# Designing a minibinder for a Legionella Dot/Icm substrate

The binder covers a mostly helical surface of a Legionella Dot/Icm secretion system substrate, where aromatic and aliphatic side chains lie among polar and charged ones. Every structure and binding effect described here is computed, and none is measured.

Target sequence: MKETIIKLAQDGNESTLLELLVGTRFYYDAIKEAAKFNHTLLVNKLFKQLNFDPYNVVSMSIGQLALLNNALEGYTSGLHFDHVKQMVSLGGNIFYGLNALVSEDLLTKENALKLIDCAKDEVQKTALCDRIEQTFDIPCHQGTEPAEIRDTSVRVNH

Starting binder, 66 residues: NGIPGLSPEEFREMRRRFRRIIEEAKSDAEAKERASELIEEIAARKIMGGEKYLLWKEFKKVKAEL

Predicted complex (target, then binder):
């Protein structure tokens, strides 16, 4: 069942997928896989089938936020940063993007910088950049001079 | 050492389960799938969902130690 749903979502096969998902627990997996393969219309139809329209909502339930965050994670795992930025702007948690980059072995400096560019404001950008530097030792603050970064090499692992 | 939301005992148990997954899996893909299931279980009960990357980092650390 799950393997069939994943394959249909990867392929963008809407009619069969929407029928199989009724009453199942696999909506999060389907949304994530459809987003990973950039099937944006399918992602939106999956939201609609759950009576969720993230573009016209005042506030989201915990379950609706989970749907949005799984789409964000899926788009990041496929490196579709234009859609990641869109999910963040709708209220998605950008750190689900970091989950995806780490789990898929895609966390390079280039991809870290692209994810940081999806932040909704400078506060979130700084928070994400600080977390990536602290956790993964990837320097990602823009405008930092190379000499200053090299001087921080004396910050020995604690 | 440590992940916010996990006690030291829970952290050690998580690492033991990661080791078992790596040792028992027949492929890297199977190990990753089983690790993902465990990480989702832990995240649902113990940590914020936006912090799952910490669990993935620890899984990769355990894999590198083996």

Mutations are always in the binder. Each variant is made from the running best, initially the starting design, and compared with it.

## 1. Y53V

Binder Tyr53, in helix 3, packs against target Phe95, Leu98, Val102, Arg131, Thr135 and Phe136. It also hydrogen-bonds to Arg131 and, through the backbone, to Asn99. What does Y53V do?

Predicted binding is greatly reduced, and the model cannot place the binder reliably. Valine is probably too short to span this patch, and it has no hydroxyl.

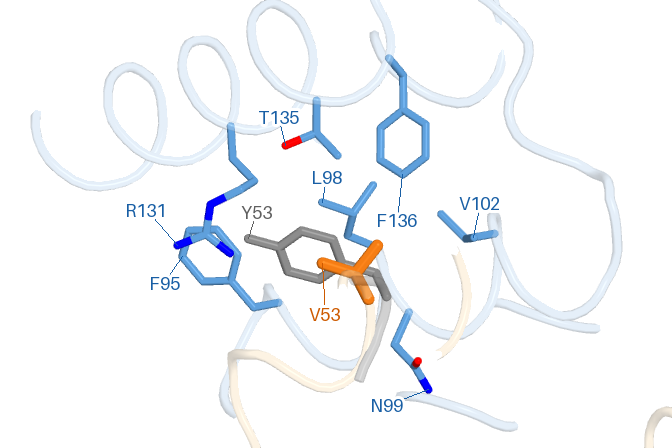
Y53V near target Phe95, Leu98, Val102 and Phe136, with the old side chain gray, the new one orange and target residues blue. In every panel, a dashed line is a polar contact in that particular model; the text goes by what most predictions agree on, which may be fewer bonds.

## 2. K52N/Y53V

Binder Lys52, also in helix 3, forms a salt bridge with target Glu73, lies near the like-charged target Lys32, and meets Asn99 through packing and a backbone hydrogen bond. What if it becomes asparagine while valine replaces Tyr53?

Computed binding falls steeply, with no dependable pose. Y53V does this alone, so the asparagine's effect is hidden.

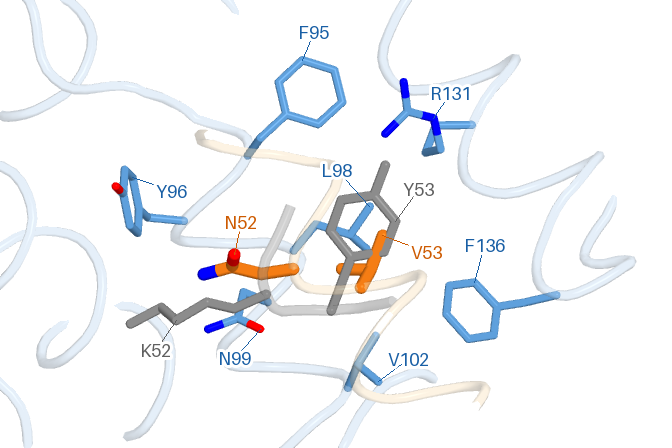
K52N/Y53V with target Phe95, Asn99 and Val102.

## 3. K52F/Y53N

Can an aromatic ring move one position earlier, replacing the lysine that pairs with target Glu73, while asparagine takes Tyr53's hydrophobic site?

This variant is far less likely to bind, by the model, and its placement is uncertain. Adjacent helix residues point in different directions, so Phe52 probably cannot stand in for the tyrosine.

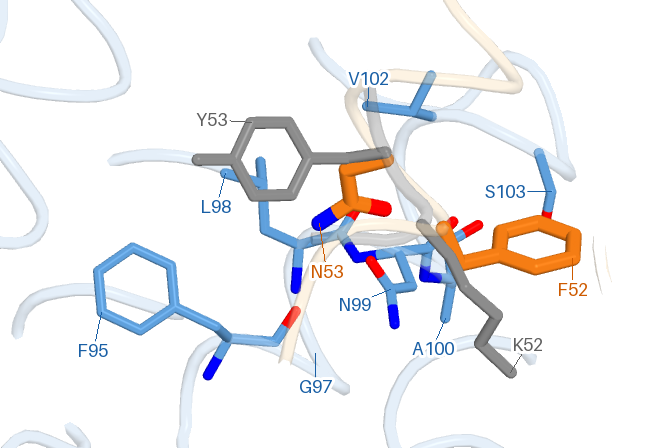
K52F/Y53N laid onto the earlier design's pose, near target Leu98, Asn99 and Val102.

## 4. K32N/G49I/E51D

Binder Lys32, in helix 2, bonds to the backbone of target Ser103 and pairs with Glu104. In the loop before helix 3, Gly49 makes a backbone hydrogen bond to target Asn99, and Glu51 grazes Asn99 and Arg131. How does replacing all three fare?

The combination is predicted to be very harmful. Asn32 has no lasting contact, Ile49 trades the Asn99 bond for packing on target Tyr96, and Asp51 remains peripheral. Binder Lys60 also loses its bond to target Val102. The lost polar links may outweigh the added packing, though no mutation is isolated.

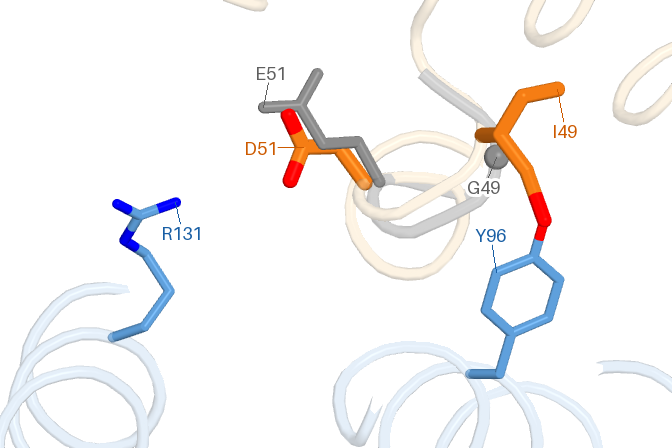
G49I and E51D with target Tyr96 and Arg131.

## 5. G50I/K57W

Binder Gly50, in the loop, only brushes target Asn93, Phe95, Tyr96 and Asn99. Lys57, in helix 3, lies against target Thr135 and Phe136 and bonds to the Thr135 backbone. What do two bulky hydrophobic residues bring?

The variant is far inferior by the score. Ile50 packs on Asn93 and Phe95, while Trp57 keeps the hydrogen bond and Phe136 contact but stops packing on Thr135. Binder Tyr53 gains Asn99 and loses Phe95, hinting that the bulk shifts the fit.

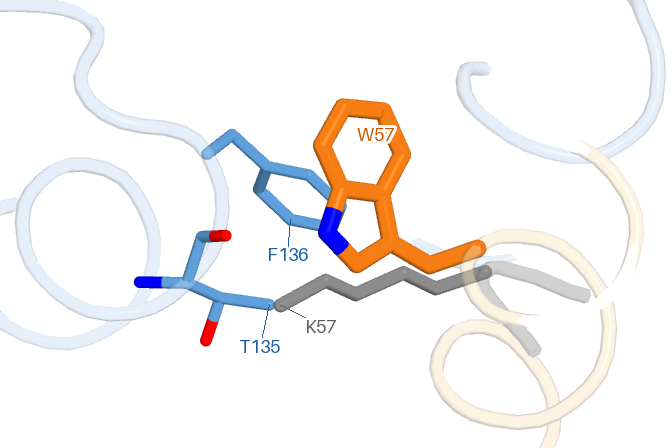
K57W with target Thr135 and Phe136.

## 6. E51W/K52H

What happens when rings replace binder Glu51, at the fringe near target Arg131, and Lys52, the partner of target Glu73?

Computed binding drops sharply, and no reliable complex emerges. Histidine is shorter than lysine and mostly neutral, so the salt bridge is probably lost, though tryptophan may contribute too.

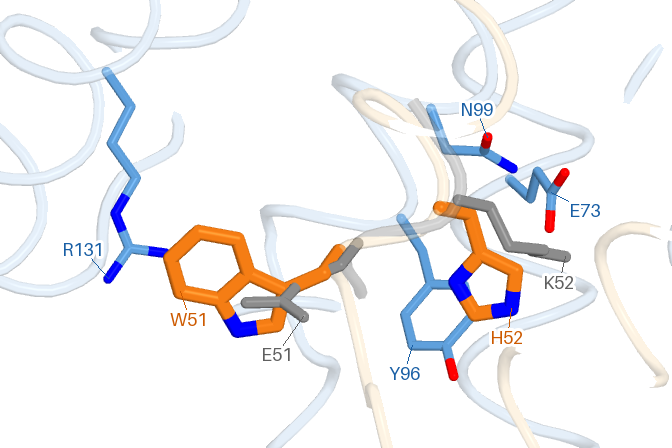
E51W/K52H with target Glu73, Asn99 and Arg131.

## 7. K52I

Binder Lys52 both packs on target Asn99 and pairs with Glu73. Is a purely hydrophobic side chain enough?

K52I alone is predicted to be very harmful, leaving the pose unresolved. Isoleucine cannot form a salt bridge, and its branched shape may fit poorly against Asn99.

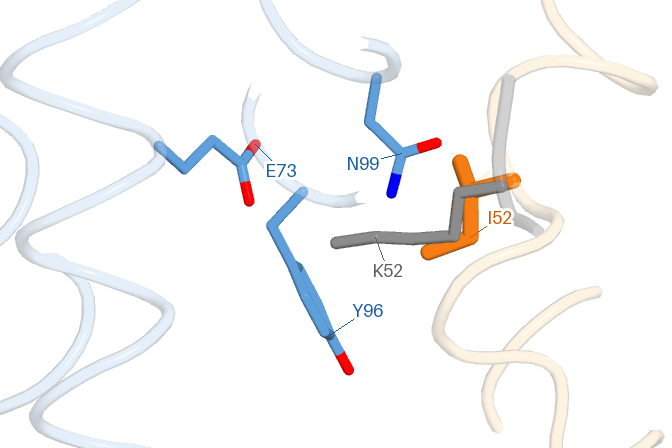
K52I with target Glu73, Tyr96 and Asn99.

## 8. Y53L

Leucine reaches farther than valine and suits helices. Can it take over binder Tyr53's contacts with target Leu98, Val102 and Phe136?

By the model, binding becomes much less likely, and the binder finds no convincing position. Hydrophobicity seems insufficient without tyrosine's broad ring or its hydrogen bond to target Arg131.

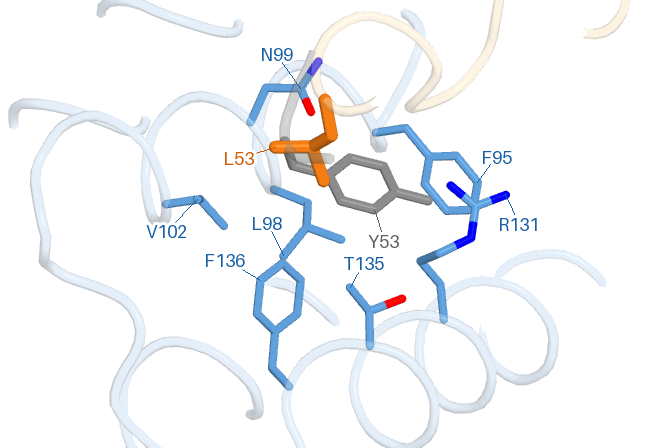
Y53L with target Leu98, Val102, Arg131 and Phe136.

## 9. K52G/K60L

Binder Lys60, farther along helix 3, pairs with target Asp105, packs on Val102 and bonds to its backbone. What if it becomes leucine while glycine replaces Lys52 opposite target Glu73?

Predicted binding is severely reduced, with no trustworthy pose. Neither replacement can make a salt bridge, and glycine may also loosen the helix.

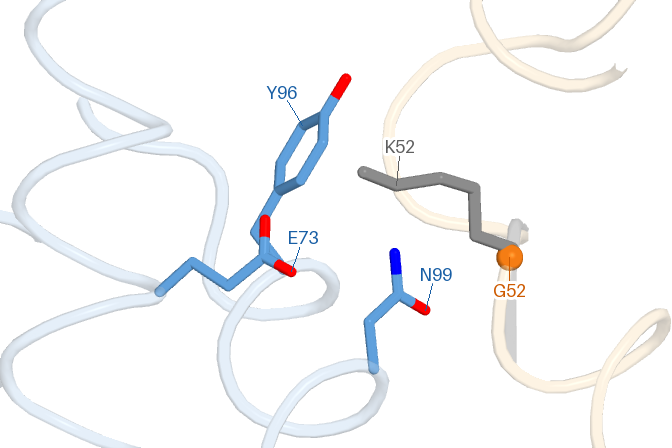
K52G with target Glu73, Tyr96 and Asn99.

## 10. K32E/E40L/Y53M

Binder Glu40, in helix 2, sits near the like-charged target Glu73. What follows from making it leucine, reversing the charge of binder Lys32 beside target Glu104, and putting methionine in Tyr53's hydrophobic site?

The score rates this variant far inferior, and its docking is uncertain. Any relief near Glu73 is probably outweighed by losing the ring and setting an acid against Glu104.

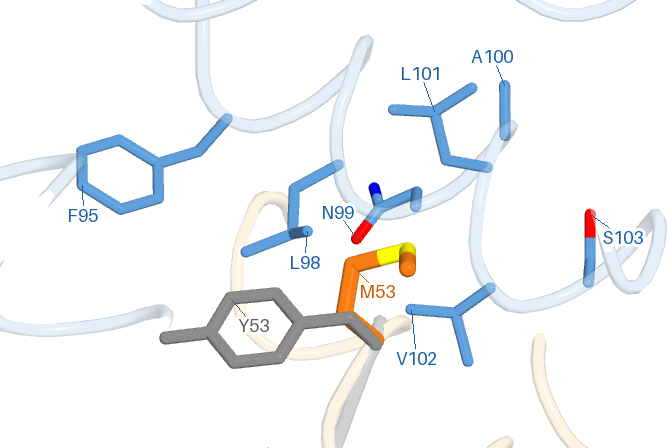
Y53M laid onto the earlier design's pose, near target Phe95, Leu98 and Val102.

## 11. K52S/Y53K

Here serine replaces the lysine facing target Glu73, and lysine replaces the tyrosine lying on target Val102 and Arg131. Does the positive charge work one position along?

Computed binding goes down a long way, and the model settles on no arrangement. Serine is likely too short to reach Glu73, while Lys53 would bring charge into a hydrophobic patch beside an arginine.

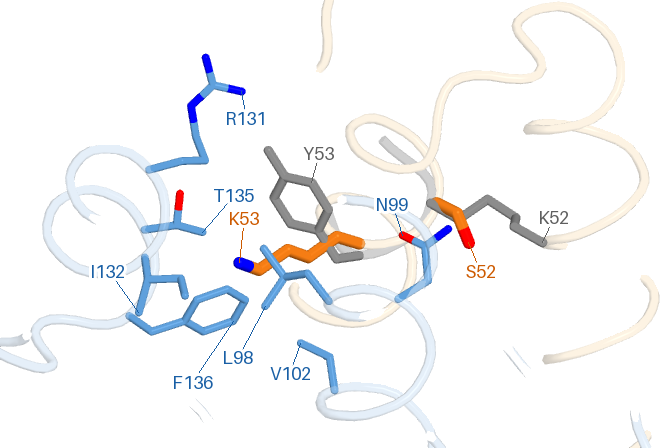
K52S/Y53K laid onto the earlier design's pose, near target Asn99, Val102 and Arg131.

## 12. E51Q/K52E/K60A

Binder Glu51 skims target Asn99 and Arg131, while Lys52 and Lys60 pair with target Glu73 and Asp105. What results from changing all three charges?

Predicted binding is reduced, although a pose survives. Gln51 grazes Asn99, Glu52 keeps its Asn99 contacts and adds a hydrogen bond there, and Ala60 makes no steady contact. Binder Gly50 gains a backbone bond to target Tyr96, but binder Lys32, Gly49 and Tyr53 lose bonds to Ser103, Asn99 and Arg131, respectively. The new bonds apparently cannot offset these losses and the two missing salt bridges.

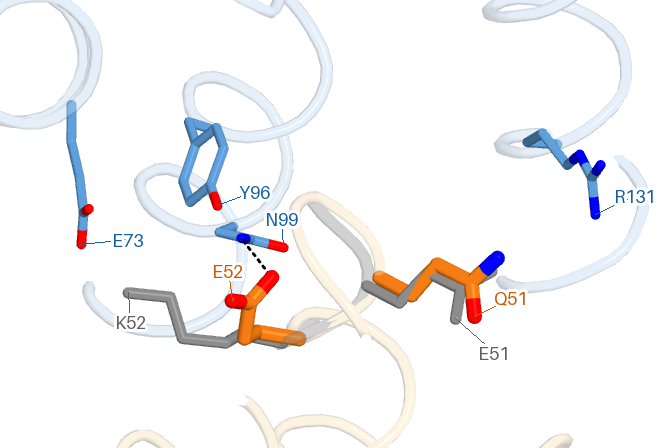
E51Q and K52E with target Glu73, Asn99 and Arg131.

## 13. G49S/G50Y/W56Q

Binder Trp56, in helix 3, rests on target Val102 and Ser103. What if it becomes glutamine and both loop glycines near target Asn99 gain side chains?

The set is predicted to be strongly harmful, and no pose is dependable. Lost tryptophan packing or a crowded, stiffer loop could each be responsible.

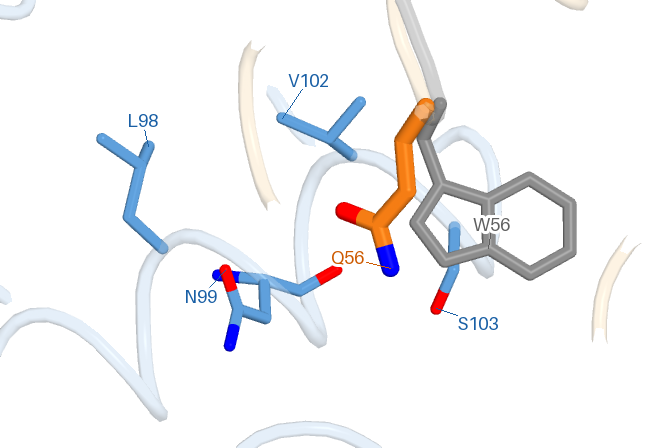
W56Q laid onto the earlier design's pose, near target Val102 and Ser103.

## 14. G50D/K57R

Binder Gly50 lightly touches target Asn93 and Tyr96, and Lys57 lies along target Thr135 and Phe136. How do aspartate and arginine fare?

Predicted binding is improved, and this variant becomes the running best. Asp50 hydrogen-bonds to Asn93 and packs on Tyr96, Arg57 preserves the lysine's contacts, and binder Tyr53 adds packing on target Asn99. The new polar bond is a plausible cause, but the two mutations are not separated.

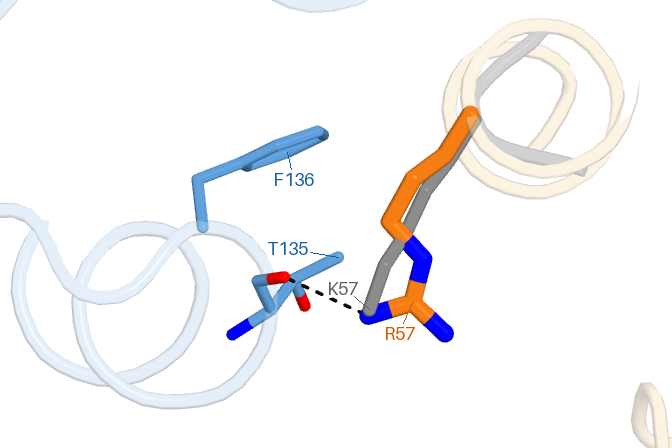
K57R with target Thr135 and Phe136.

## 15. K52V

With Asp50 and Arg57 in place, binder Lys52 still contacts target Glu73 and Asn99. Can valine substitute?

The variant is much less likely to bind, by the model, and cannot be placed with confidence. Like isoleucine, valine presumably lacks the reach and polar tip this site favors.

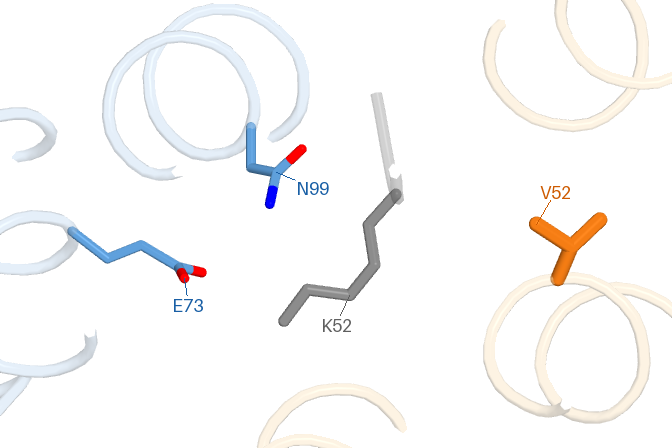
K52V laid onto the earlier design's pose, near target Glu73 and Asn99.

## 16. K52F

Phenylalanine offers more surface than valine. With Tyr53 intact, can it replace binder Lys52 against target Asn99 and Glu73?

Computed binding plunges, again without a reliable pose. A nonpolar ring seems ill suited to these polar neighbors.

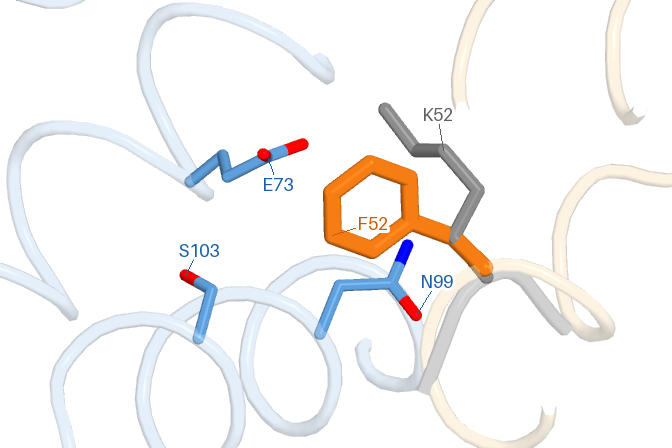
K52F laid onto the earlier design's pose, near target Glu73, Asn99 and Ser103.

## 17. E51Q

Binder Glu51 has only glancing contact with target Asn99 and Arg131. What does removing its charge do on its own?

E51Q is predicted to be helpful and joins the running best. Gln51 merely brushes Asn99, while binder Glu40 gains a salt bridge with target Lys32. Less negative charge beside binder Asp50 may let the loop settle. The result suggests that the lysine mutations caused the decline in variant 12.

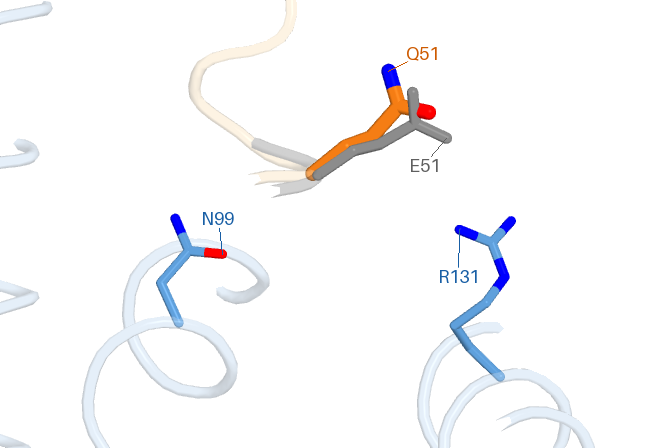
E51Q with target Asn99 and Arg131.

## 18. R12E/M14L/L66Q

Binder Arg12 and Met14, in helix 1, and Leu66, at the chain's end, make no steady contact with the target. Does changing them matter?

The variant is superior by the score, and all three mutations enter the running best. None of the new residues holds a target contact, so the contacts do not explain the gain. An effect on the binder's own fold or overall charge is possible.

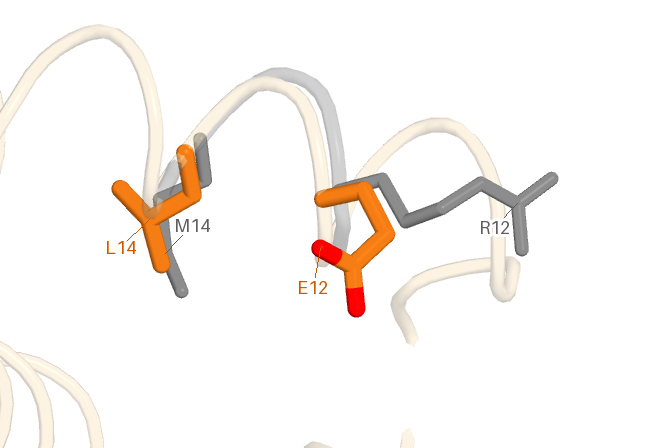
R12E and M14L, with no target residue close enough to be drawn.

## 19. D50K/Q51Y

Binder Asp50 bonds to target Asn93 and packs on Tyr96, while Gln51 grazes target Asn99. What do lysine and tyrosine offer in their places?

Computed binding goes down, so the running best stands. Lys50 gives up the hydrogen bond and packing, and Tyr51 only skims Asn99 and Arg131. Losing aspartate's contacts is a likely reason, though tyrosine may share the blame.

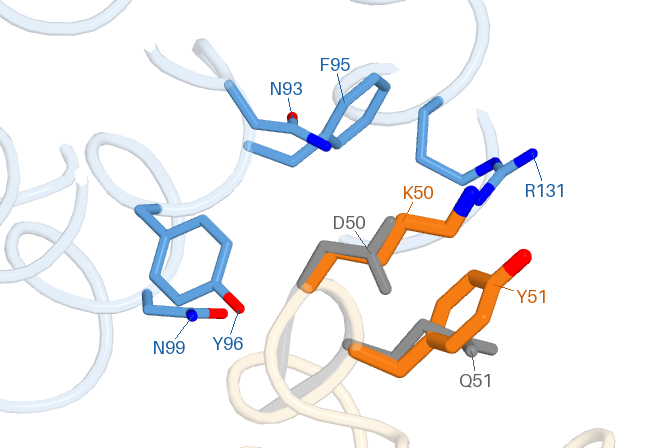
D50K/Q51Y with target Asn93, Tyr96, Asn99 and Arg131.

## What the target wants

The best design overall is variant 18, carrying R12E/M14L/G50D/E51Q/K57R/L66Q. Its predicted binding is greatly improved over the start, and its interface is modelled with confidence.

Final binder: NGIPGLSPEEFEELRRRFRRIIEEAKSDAEAKERASELIEEIAARKIMGDQKYLLWREFKKVKAEQ

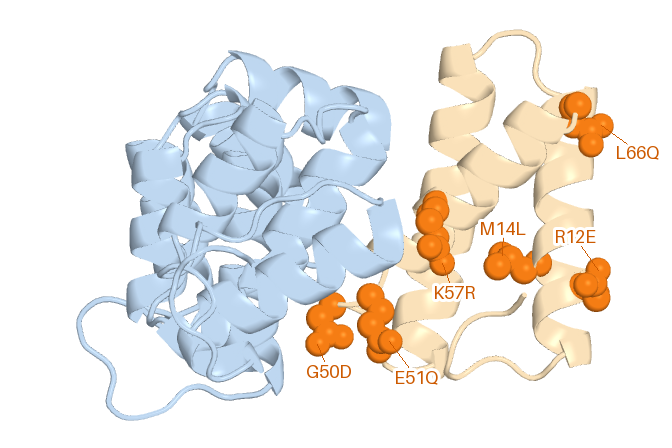
The final complex, with the target pale blue, the binder pale orange and side chains that differ from the start as orange spheres.

The predictions most clearly favor two neighbors in binder helix 3. Position 53 calls for tyrosine, covering target Leu98, Val102, Thr135 and Phe136 and bonding to Arg131. Position 52 calls for lysine, reaching past target Asn99 to Glu73. Aliphatic replacements at either position, or phenylalanine at 52, are best avoided, since each one tried alone sharply lowers computed binding.

Support for the surrounding positions comes mostly from combined mutations and is less certain. The predictions favor long, positive binder side chains at 32, 57 and 60, facing target Glu104, the Thr135 backbone and Asp105, respectively, with Trp56 resting on target Ser103. In the binder's loop they favor glycine at 49, a short hydrogen-bonding aspartate at 50 toward target Asn93, and neutral glutamine at 51. Every variant that puts a bulky hydrophobic residue in this loop is predicted to bind less well.